# Changing a nanobody against a Halomonas ComE-like protein

The target is the DNA uptake protein ComE-like DNA-binding protein from Halomonas.

Target sequence: MASQARDCIDLNSASVERLDELPHVGPARAEDIVRGRPWASPDELTRIGGIGSGRFEDIQESGLLCR

Starting nanobody, numbered sequentially rather than by an antibody scheme: QVQLQESGGGLVQAGGSLRLSCAASGSSFIVDTMGWYRQAPGKEREFVAGISRGGSANYADSVKGRFTISRDNAKNTVYLQMNSLKPEDTAVYYCAVRVIPPGVIVTGLSGFHAYWGQGTQVTVSS

Co-folded model of the target and the binder:
């Protein structure tokens, strides 16, 4: 089988470069995600400054996060 | 400011069990999400399990069904019950915790920090 085009993005293991692919997550927020590990559920992302409920919904709706 | 003390590692035969503990101590902080990572020789550190203050847990696929994470909030202690251990579970296991200062709203900044333990060796022999 050909490898999957891309694995989902795991908040607890993904590189800063992979995290930067999430909506509303640039290099600074990606570093905040790494510094804030571990993450027990995606909704904890609202602890990161600038990610409120609306931006979190965009991130979830992107379908990029691991389940 | 926060100190982590891990315990419970050791040598066990395949199929066996171990229970890891990690106690977070310090003053003036709320211990938020706690978790475990592991690193085998020559490999990258990988996530194992995490648990929120409210008890919501998540697991790496490689350990689902075999490992259970739990916590005792009164003791700021996280546990990892490891059952059905396999040689590939051999690694140094690190406790990781996120802390939040009491009364501080974390907004738009890196106001929270993860703390990491020194690690405890788990060796699973066949």
């Amino acid at each position: 089988m050909a490898s999957q085009a891309r694995d989902c993005i795991d908040l607890n293991s993904a590189s800063v470069e992979r995290l930067d692919e999430l909506p509303h997550v640039g290099p600074a927020r990606a570093e905040d995600i790494v510094r804030g590990r571990p993450w027990a559920s995606p909704d904890e992302l609202t602890r990161i400054g600038g990610i409120g409920s609306g931006r979190f919904e965009d991130i979830q709706e992107s379908g990029l996060l691991c389940r | 400011q926060v100190q982590l003390q891990e315990s419970g590692g050791g040598l066990v035969q395949a199929g066996g069990s171990l229970r890891l503990s990690c106690a977070a101590s310090g003053s003036s902080f709320i211990v938020d999400t706690m978790g475990w990572y592991r690193q085998a020789p020559g490999k990258e550190r990988e996530f194992v399990a995490g648990i929120s203050r409210g008890g919501s847990a998540n697991y790496a696929d490689s350990v689902k069904g075999r490992f259970t994470i739990s916590r005792d909030n009164a003791k700021n202690t996280v546990y990892l019950q490891m059952n059905s251990l396999k040689p590939e579970d051999t690694a140094v296991y690190y406790c990781a915790v996120r802390v939040i200062p009491p009364g501080v709203i974390v907004t738009g900044l890196s106001g929270f920090h993860a703390y990491w333990g020194q690690g405890t060796q788990v060796t699973v022999s066949s």

All structures and binding outcomes here are predictions from modelled complexes, not measurements.

## Trial 1: T33A/S56G/F112L

Problem: Rate T33A/S56G/F112L for its effect on binding.

Solution: Very harmful, the prediction suggests. Originally, binder T33 hydrogen-bonds to target E44, and binder F112 rests against target G36, R47 and I48. Losing the hydroxyl and the aromatic ring may undo this fit, though the variant cannot be placed reliably.

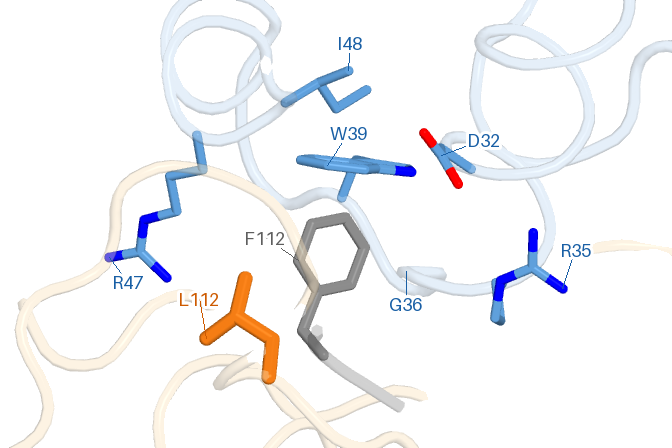
F112L near target G36, R47 and I48, with the old side chain gray, the new one orange and target residues blue. In every panel, a dashed line is a polar contact in that particular model; the text counts only contacts that most of the models share.

## Trial 2: A96N/R98M/G108F

Problem: Rank A96N/R98M/G108F against the running best: which binds more strongly?

Solution: The running best is predicted to. Its R98 forms a salt bridge with target E44 and hydrogen-bonds to the backbone of target G36 and P38. Methionine can do neither, a plausible cost, but the variant's position is uncertain and the other changes may contribute.

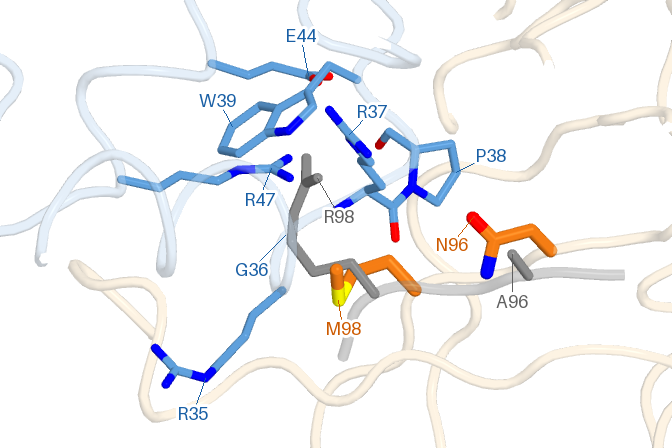
R98M and A96N near target G36, P38 and E44.

## Trial 3: T33I/R98H/F112S

Problem: How would T33I/R98H/F112S change the interaction?

Solution: It is expected to weaken it greatly. No dependable arrangement emerges. Binder T33 and R98 both engage target E44, which isoleucine cannot hydrogen-bond to and the shorter histidine may not reach. Serine also lacks the broad surface of binder F112.

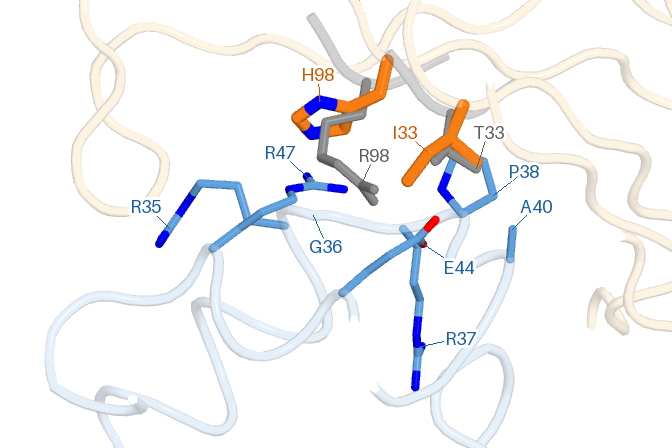
R98H and T33I near target P38, A40 and E44.

## Trial 4: T33S/G35S/H113W

Problem: Does T33S/G35S/H113W bind more tightly than the running best?

Solution: No, far less tightly by prediction, and its placement is unresolved. Serine keeps the hydroxyl of binder T33 but loses a methyl, perhaps loosening the fit against target P38, W39 and A40. A side chain at binder position 35 might also crowd target P38.

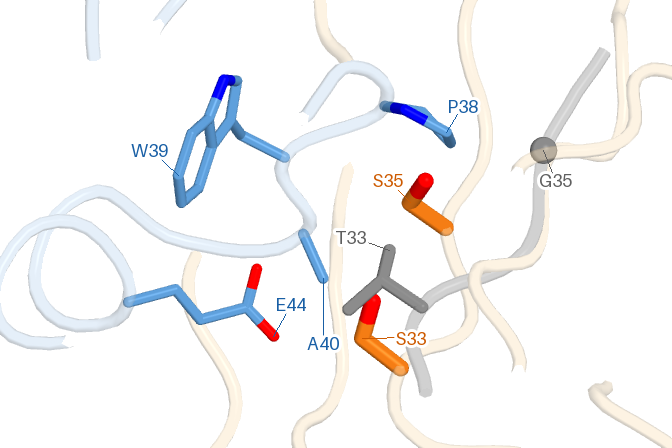
T33S and G35S near target P38, W39, A40 and E44.

## Trial 5: V106L/H113Q

Problem: Does V106L/H113Q reduce binding?

Solution: No, predicted binding holds about level. Binder V106 only grazes target R47, and binder H113 has no lasting contact. Neither replacement engages the target steadily, so little seems at stake. The starting design remains the running best.

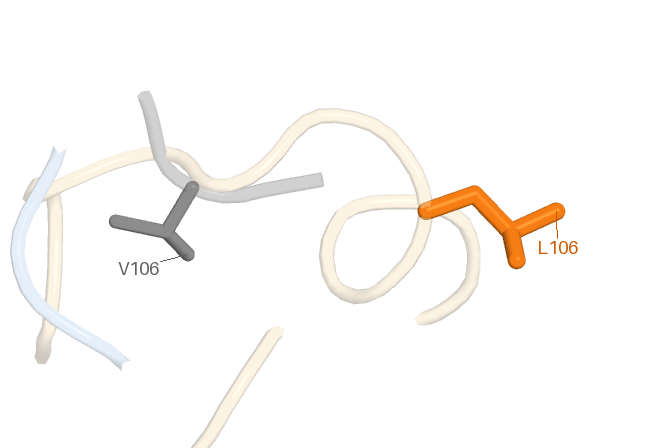
V106L, with the old binder laid onto the new pose and no target residue close enough to draw.

## Trial 6: G54S/A114S

Problem: Rate G54S/A114S for its effect on binding.

Solution: Beneficial, the prediction suggests. Binder A114 merely brushes the target, whereas S114 hydrogen-bonds to the backbone of target R35, G36 and R37. A small hydroxyl plausibly suits the exposed backbone where this helix ends. Binder Y37 also gains contact with target R37, and binder G108 a backbone hydrogen bond with target T46. Binder S54 has no steady partner, but its effect is not tested separately. Both changes carry forward.

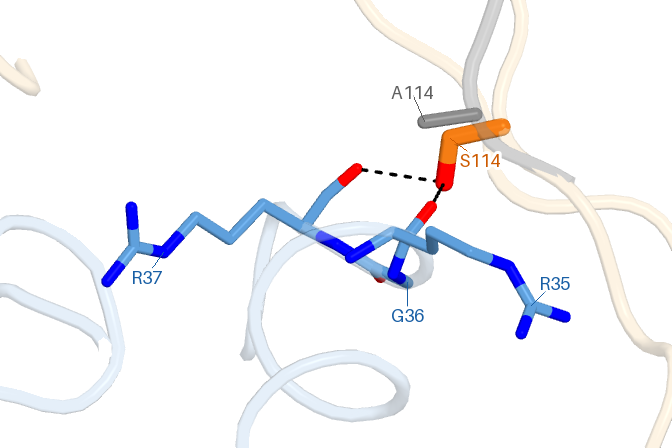
A114S near target R35, G36 and R37.

## Trial 7: G35I/L109S/F112K

Problem: Which binds more strongly, G35I/L109S/F112K or the running best?

Solution: The running best, by a wide computed margin. Its F112 nestles among target D32, G36, W39, R47 and I48. Lysine would put positive charge in this partly nonpolar patch, beside an arginine. Binder I35 might also crowd target P38, but no trustworthy structure confirms either idea.

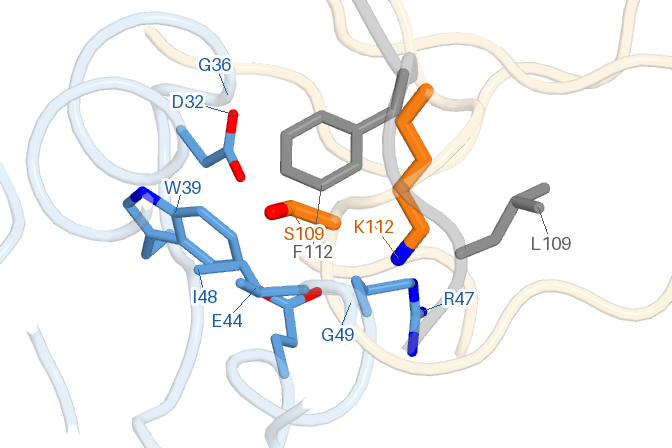
F112K and L109S near target W39, R47 and I48, with the variant laid onto the earlier design's pose.

## Trial 8: I105R/V106L/H113Q

Problem: How would I105R/V106L/H113Q change the interaction?

Solution: It is predicted to strengthen it. The backbones of binder L106 and G108 gain hydrogen bonds to target R47, and binder L109 settles against that residue. V106L/H113Q is neutral in trial 5, which points toward I105R, although the background now differs. Binder R105 has no steady contact, so any effect is probably indirect. All three changes carry forward.

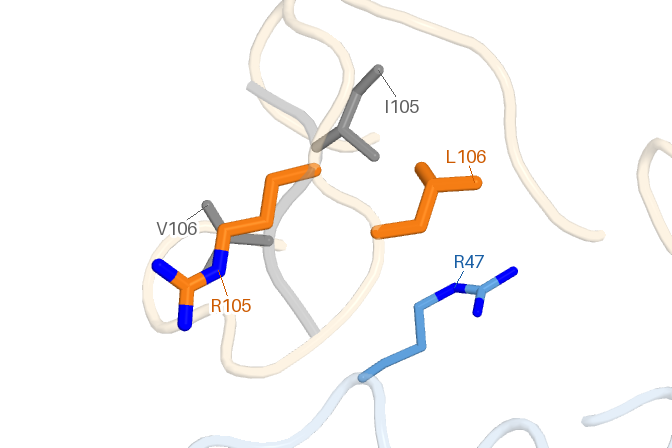
V106L and I105R near target R47, with the old binder laid onto the new pose.

## Trial 9: D32N/L109V/S114N

Problem: Does D32N/L109V/S114N reduce binding?

Solution: Yes, predicted binding falls sharply, leaving the complex ill-defined. Binder D32 loses the charge behind its salt bridge with target R47. Asparagine may also fit the backbone around target G36 less neatly than binder S114 does.

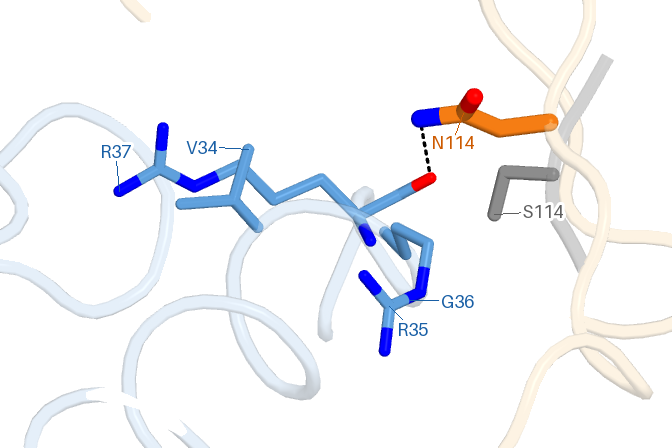
S114N near target R35, G36 and R37.

## Trial 10: D32E/F112Q

Problem: Rate D32E/F112Q for its effect on binding.

Solution: Very harmful, as modelled. Binder E32 keeps the salt bridge with target R47. Binder Q112 still touches that arginine but loses the ring's contacts with target D32, G36 and I48. Lost packing seems the likelier cause, though neither change is isolated.

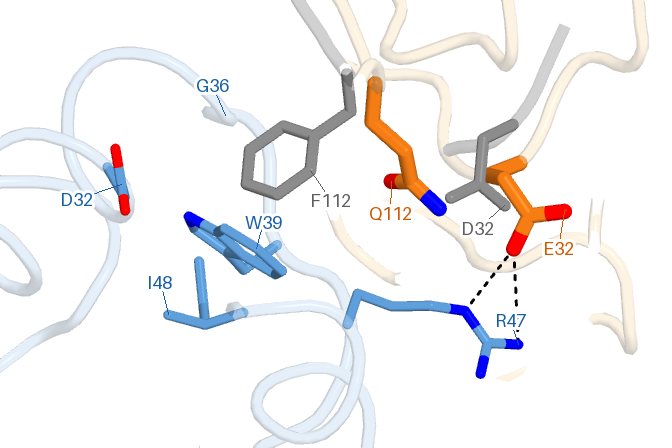
F112Q and D32E near target D32, G36, R47 and I48.

## Trial 11: M34Y/R98L/S114N

Problem: Rank M34Y/R98L/S114N against the running best.

Solution: The running best is predicted to bind far more strongly. Binder L98 still meets target G36 but lacks arginine's backbone hydrogen bonds and its salt bridge with target E44. Binder N114 loses target G36, and binder T33 loses its bond to target E44. Nonpolar contact apparently cannot replace this polar network.

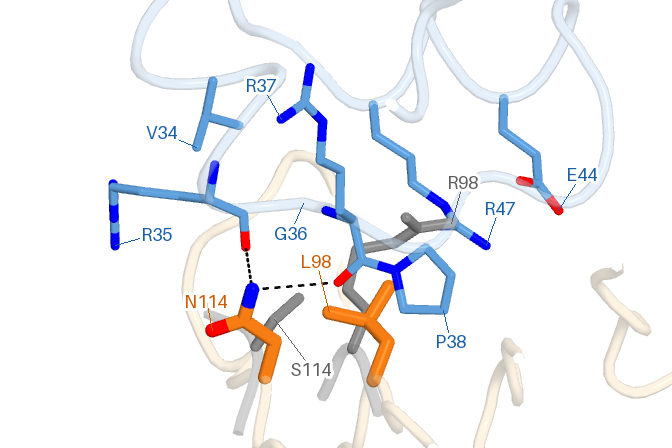
R98L and S114N near target G36, P38 and E44.

## Trial 12: S56G/N58F/S114E

Problem: How would S56G/N58F/S114E change the interaction?

Solution: It is expected to weaken it severely. Glutamate cannot donate hydrogen bonds as the hydroxyl of binder S114 can, and it brings bulk and charge near the target backbone. A ring at binder position 58 could crowd target A40. With the variant's position unsettled, both explanations are tentative.

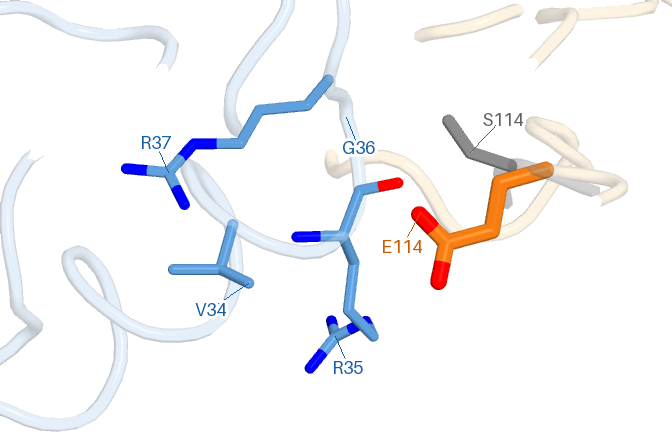
S114E near target R35, G36 and R37.

## Trial 13: S52F/R98Y/L106D

Problem: Does S52F/R98Y/L106D bind more tightly than the running best?

Solution: No, much less tightly by prediction, with no clear binding geometry. Tyrosine lacks the charge that pairs binder R98 with target E44. Binder F52 may also be too bulky beside target A40 and E44.

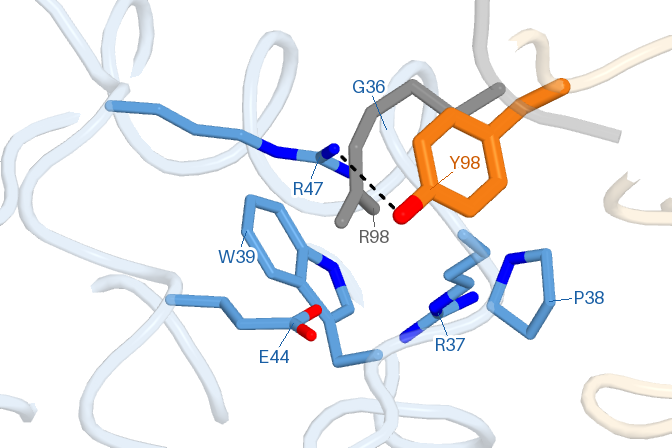
R98Y near target G36, P38, W39 and E44.

## Trial 14: N58L/L106P

Problem: Does N58L/L106P reduce binding?

Solution: No, modelled binding holds. Binder L58 gives up a hydrogen bond to target W39 but stays against target A40, suggesting that the bond is dispensable. Binder P106 keeps the backbone bond to target R47 and leans on that residue, perhaps offsetting packing lost by binder L109. The running best stays unchanged.

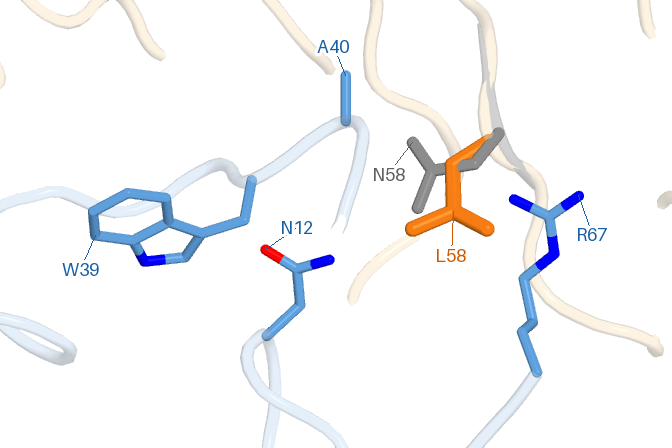
N58L near target N12, W39 and A40.

## Trial 15: A57F/L106E/G108D

Problem: Rate A57F/L106E/G108D for its effect on binding.

Solution: Harmful, by prediction. Binder E106 keeps its backbone bond, but D108 loses glycine's backbone bonds with target T46 and R47, and neighbouring contacts slip. Neither new acid forms a salt bridge with target R47. Glycine may be what lets this loop lie close.

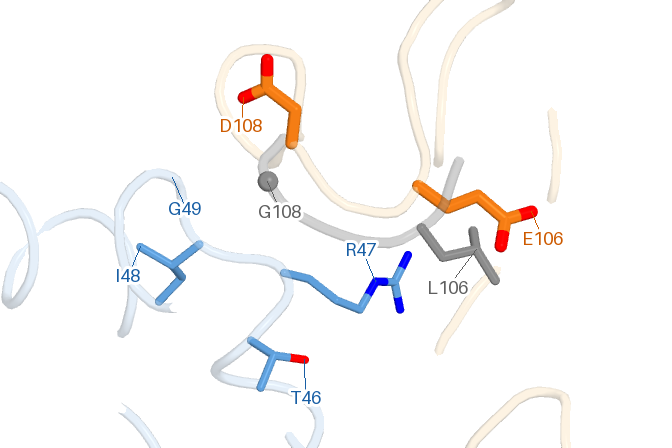
G108D and L106E near target T46, R47 and G49.

## Trial 16: S52R/A57I

Problem: Which binds more strongly, S52R/A57I or the running best?

Solution: The running best, by a large predicted margin. Binder S52 and A57 only skim the target around A40, and the variant finds no reliable placement. The contacts do not explain the loss, though crowding is possible.

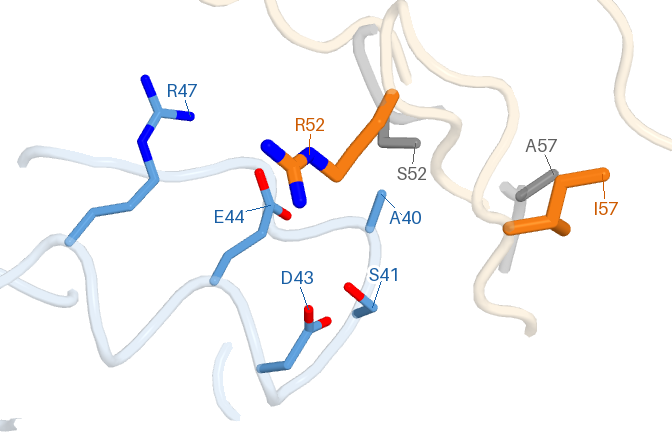
S52R and A57I near target A40, D43 and E44.

## Trial 17: S56R/T107S/F112Y

Problem: How would S56R/T107S/F112Y change the interaction?

Solution: It is predicted to weaken it. Binder R56 gains a salt bridge with target D43 and a hydrogen bond to target S41. However, binder S107 loses target T46, binder G108 loses its backbone bonds, and binder Y112 retains only target R47. These losses apparently outweigh the gains.

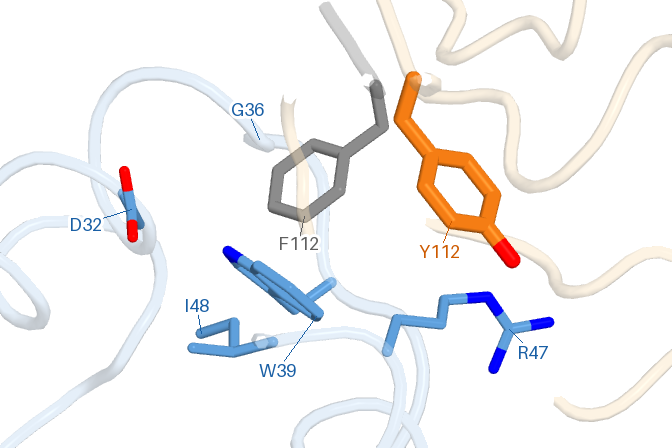
F112Y near target D32, G36, R47 and I48.

## Trial 18: S28G/R53L/N58L

Problem: Does S28G/R53L/N58L bind more tightly than the running best?

Solution: Yes, more tightly, as computed. Binder L58 rests on target A40 without asparagine's hydrogen bond, while binder positions 28 and 53 have no lasting contacts before or after. Binder T33 and F112 each lose some packing, so the contacts leave the gain unexplained. All three changes carry forward.

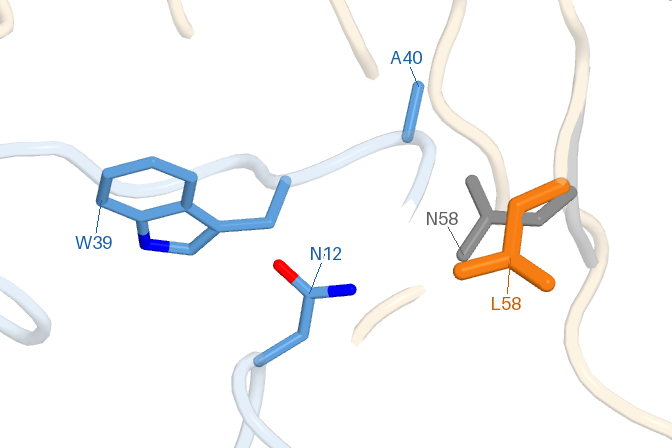
N58L near target N12, W39 and A40.

## The final design

The best design comes from trial 18 and carries S28G/R53L/G54S/N58L/I105R/V106L/H113Q/A114S. It is predicted to bind far better than the start, with a confidently modelled interface.

Final sequence: QVQLQESGGGLVQAGGSLRLSCAASGSGFIVDTMGWYRQAPGKEREFVAGISLSGSALYADSVKGRFTISRDNAKNTVYLQMNSLKPEDTAVYYCAVRVIPPGVRLTGLSGFQSYWGQGTQVTVSS

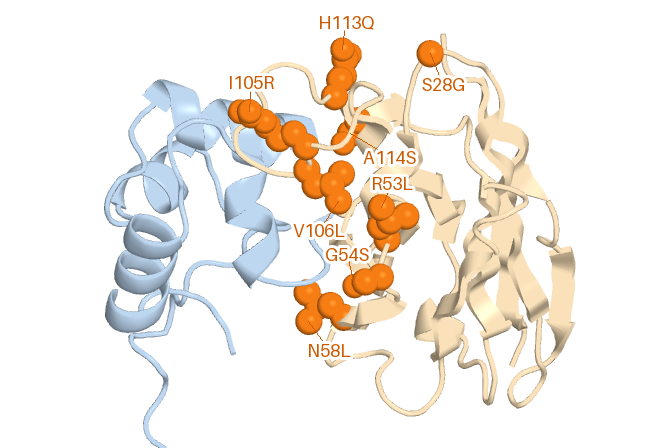
The final complex, with the target pale blue, the binder pale orange and side chains that differ from the start as orange spheres.

## What this target wants

The predictions favor a binder that grips the target's backbone from R35 to P38 and from T46 to G49 while pairing with its E44 and R47. Because changes come in groups, preferences at single positions are inferences.

On the binder, the favored core is arginine at 98 and threonine at 33 for target E44, an acid at 32 for target R47, and phenylalanine at 112 against target G36 and I48. Serine at binder position 114 adds backbone hydrogen bonds. Binder T107, G108 and L109 hold the CDR3 loop close, and framework Y37 and F47 meet target N12. There is more freedom at binder position 58, which accepts asparagine or leucine, and 106, which accepts leucine or proline.

The predictions disfavor variants that replace binder T33, R98 or F112, even conservatively, or that enlarge binder G35, S52, A57, G108 or S114. They also suggest that a new salt bridge at the edge does not make up for disturbing the core.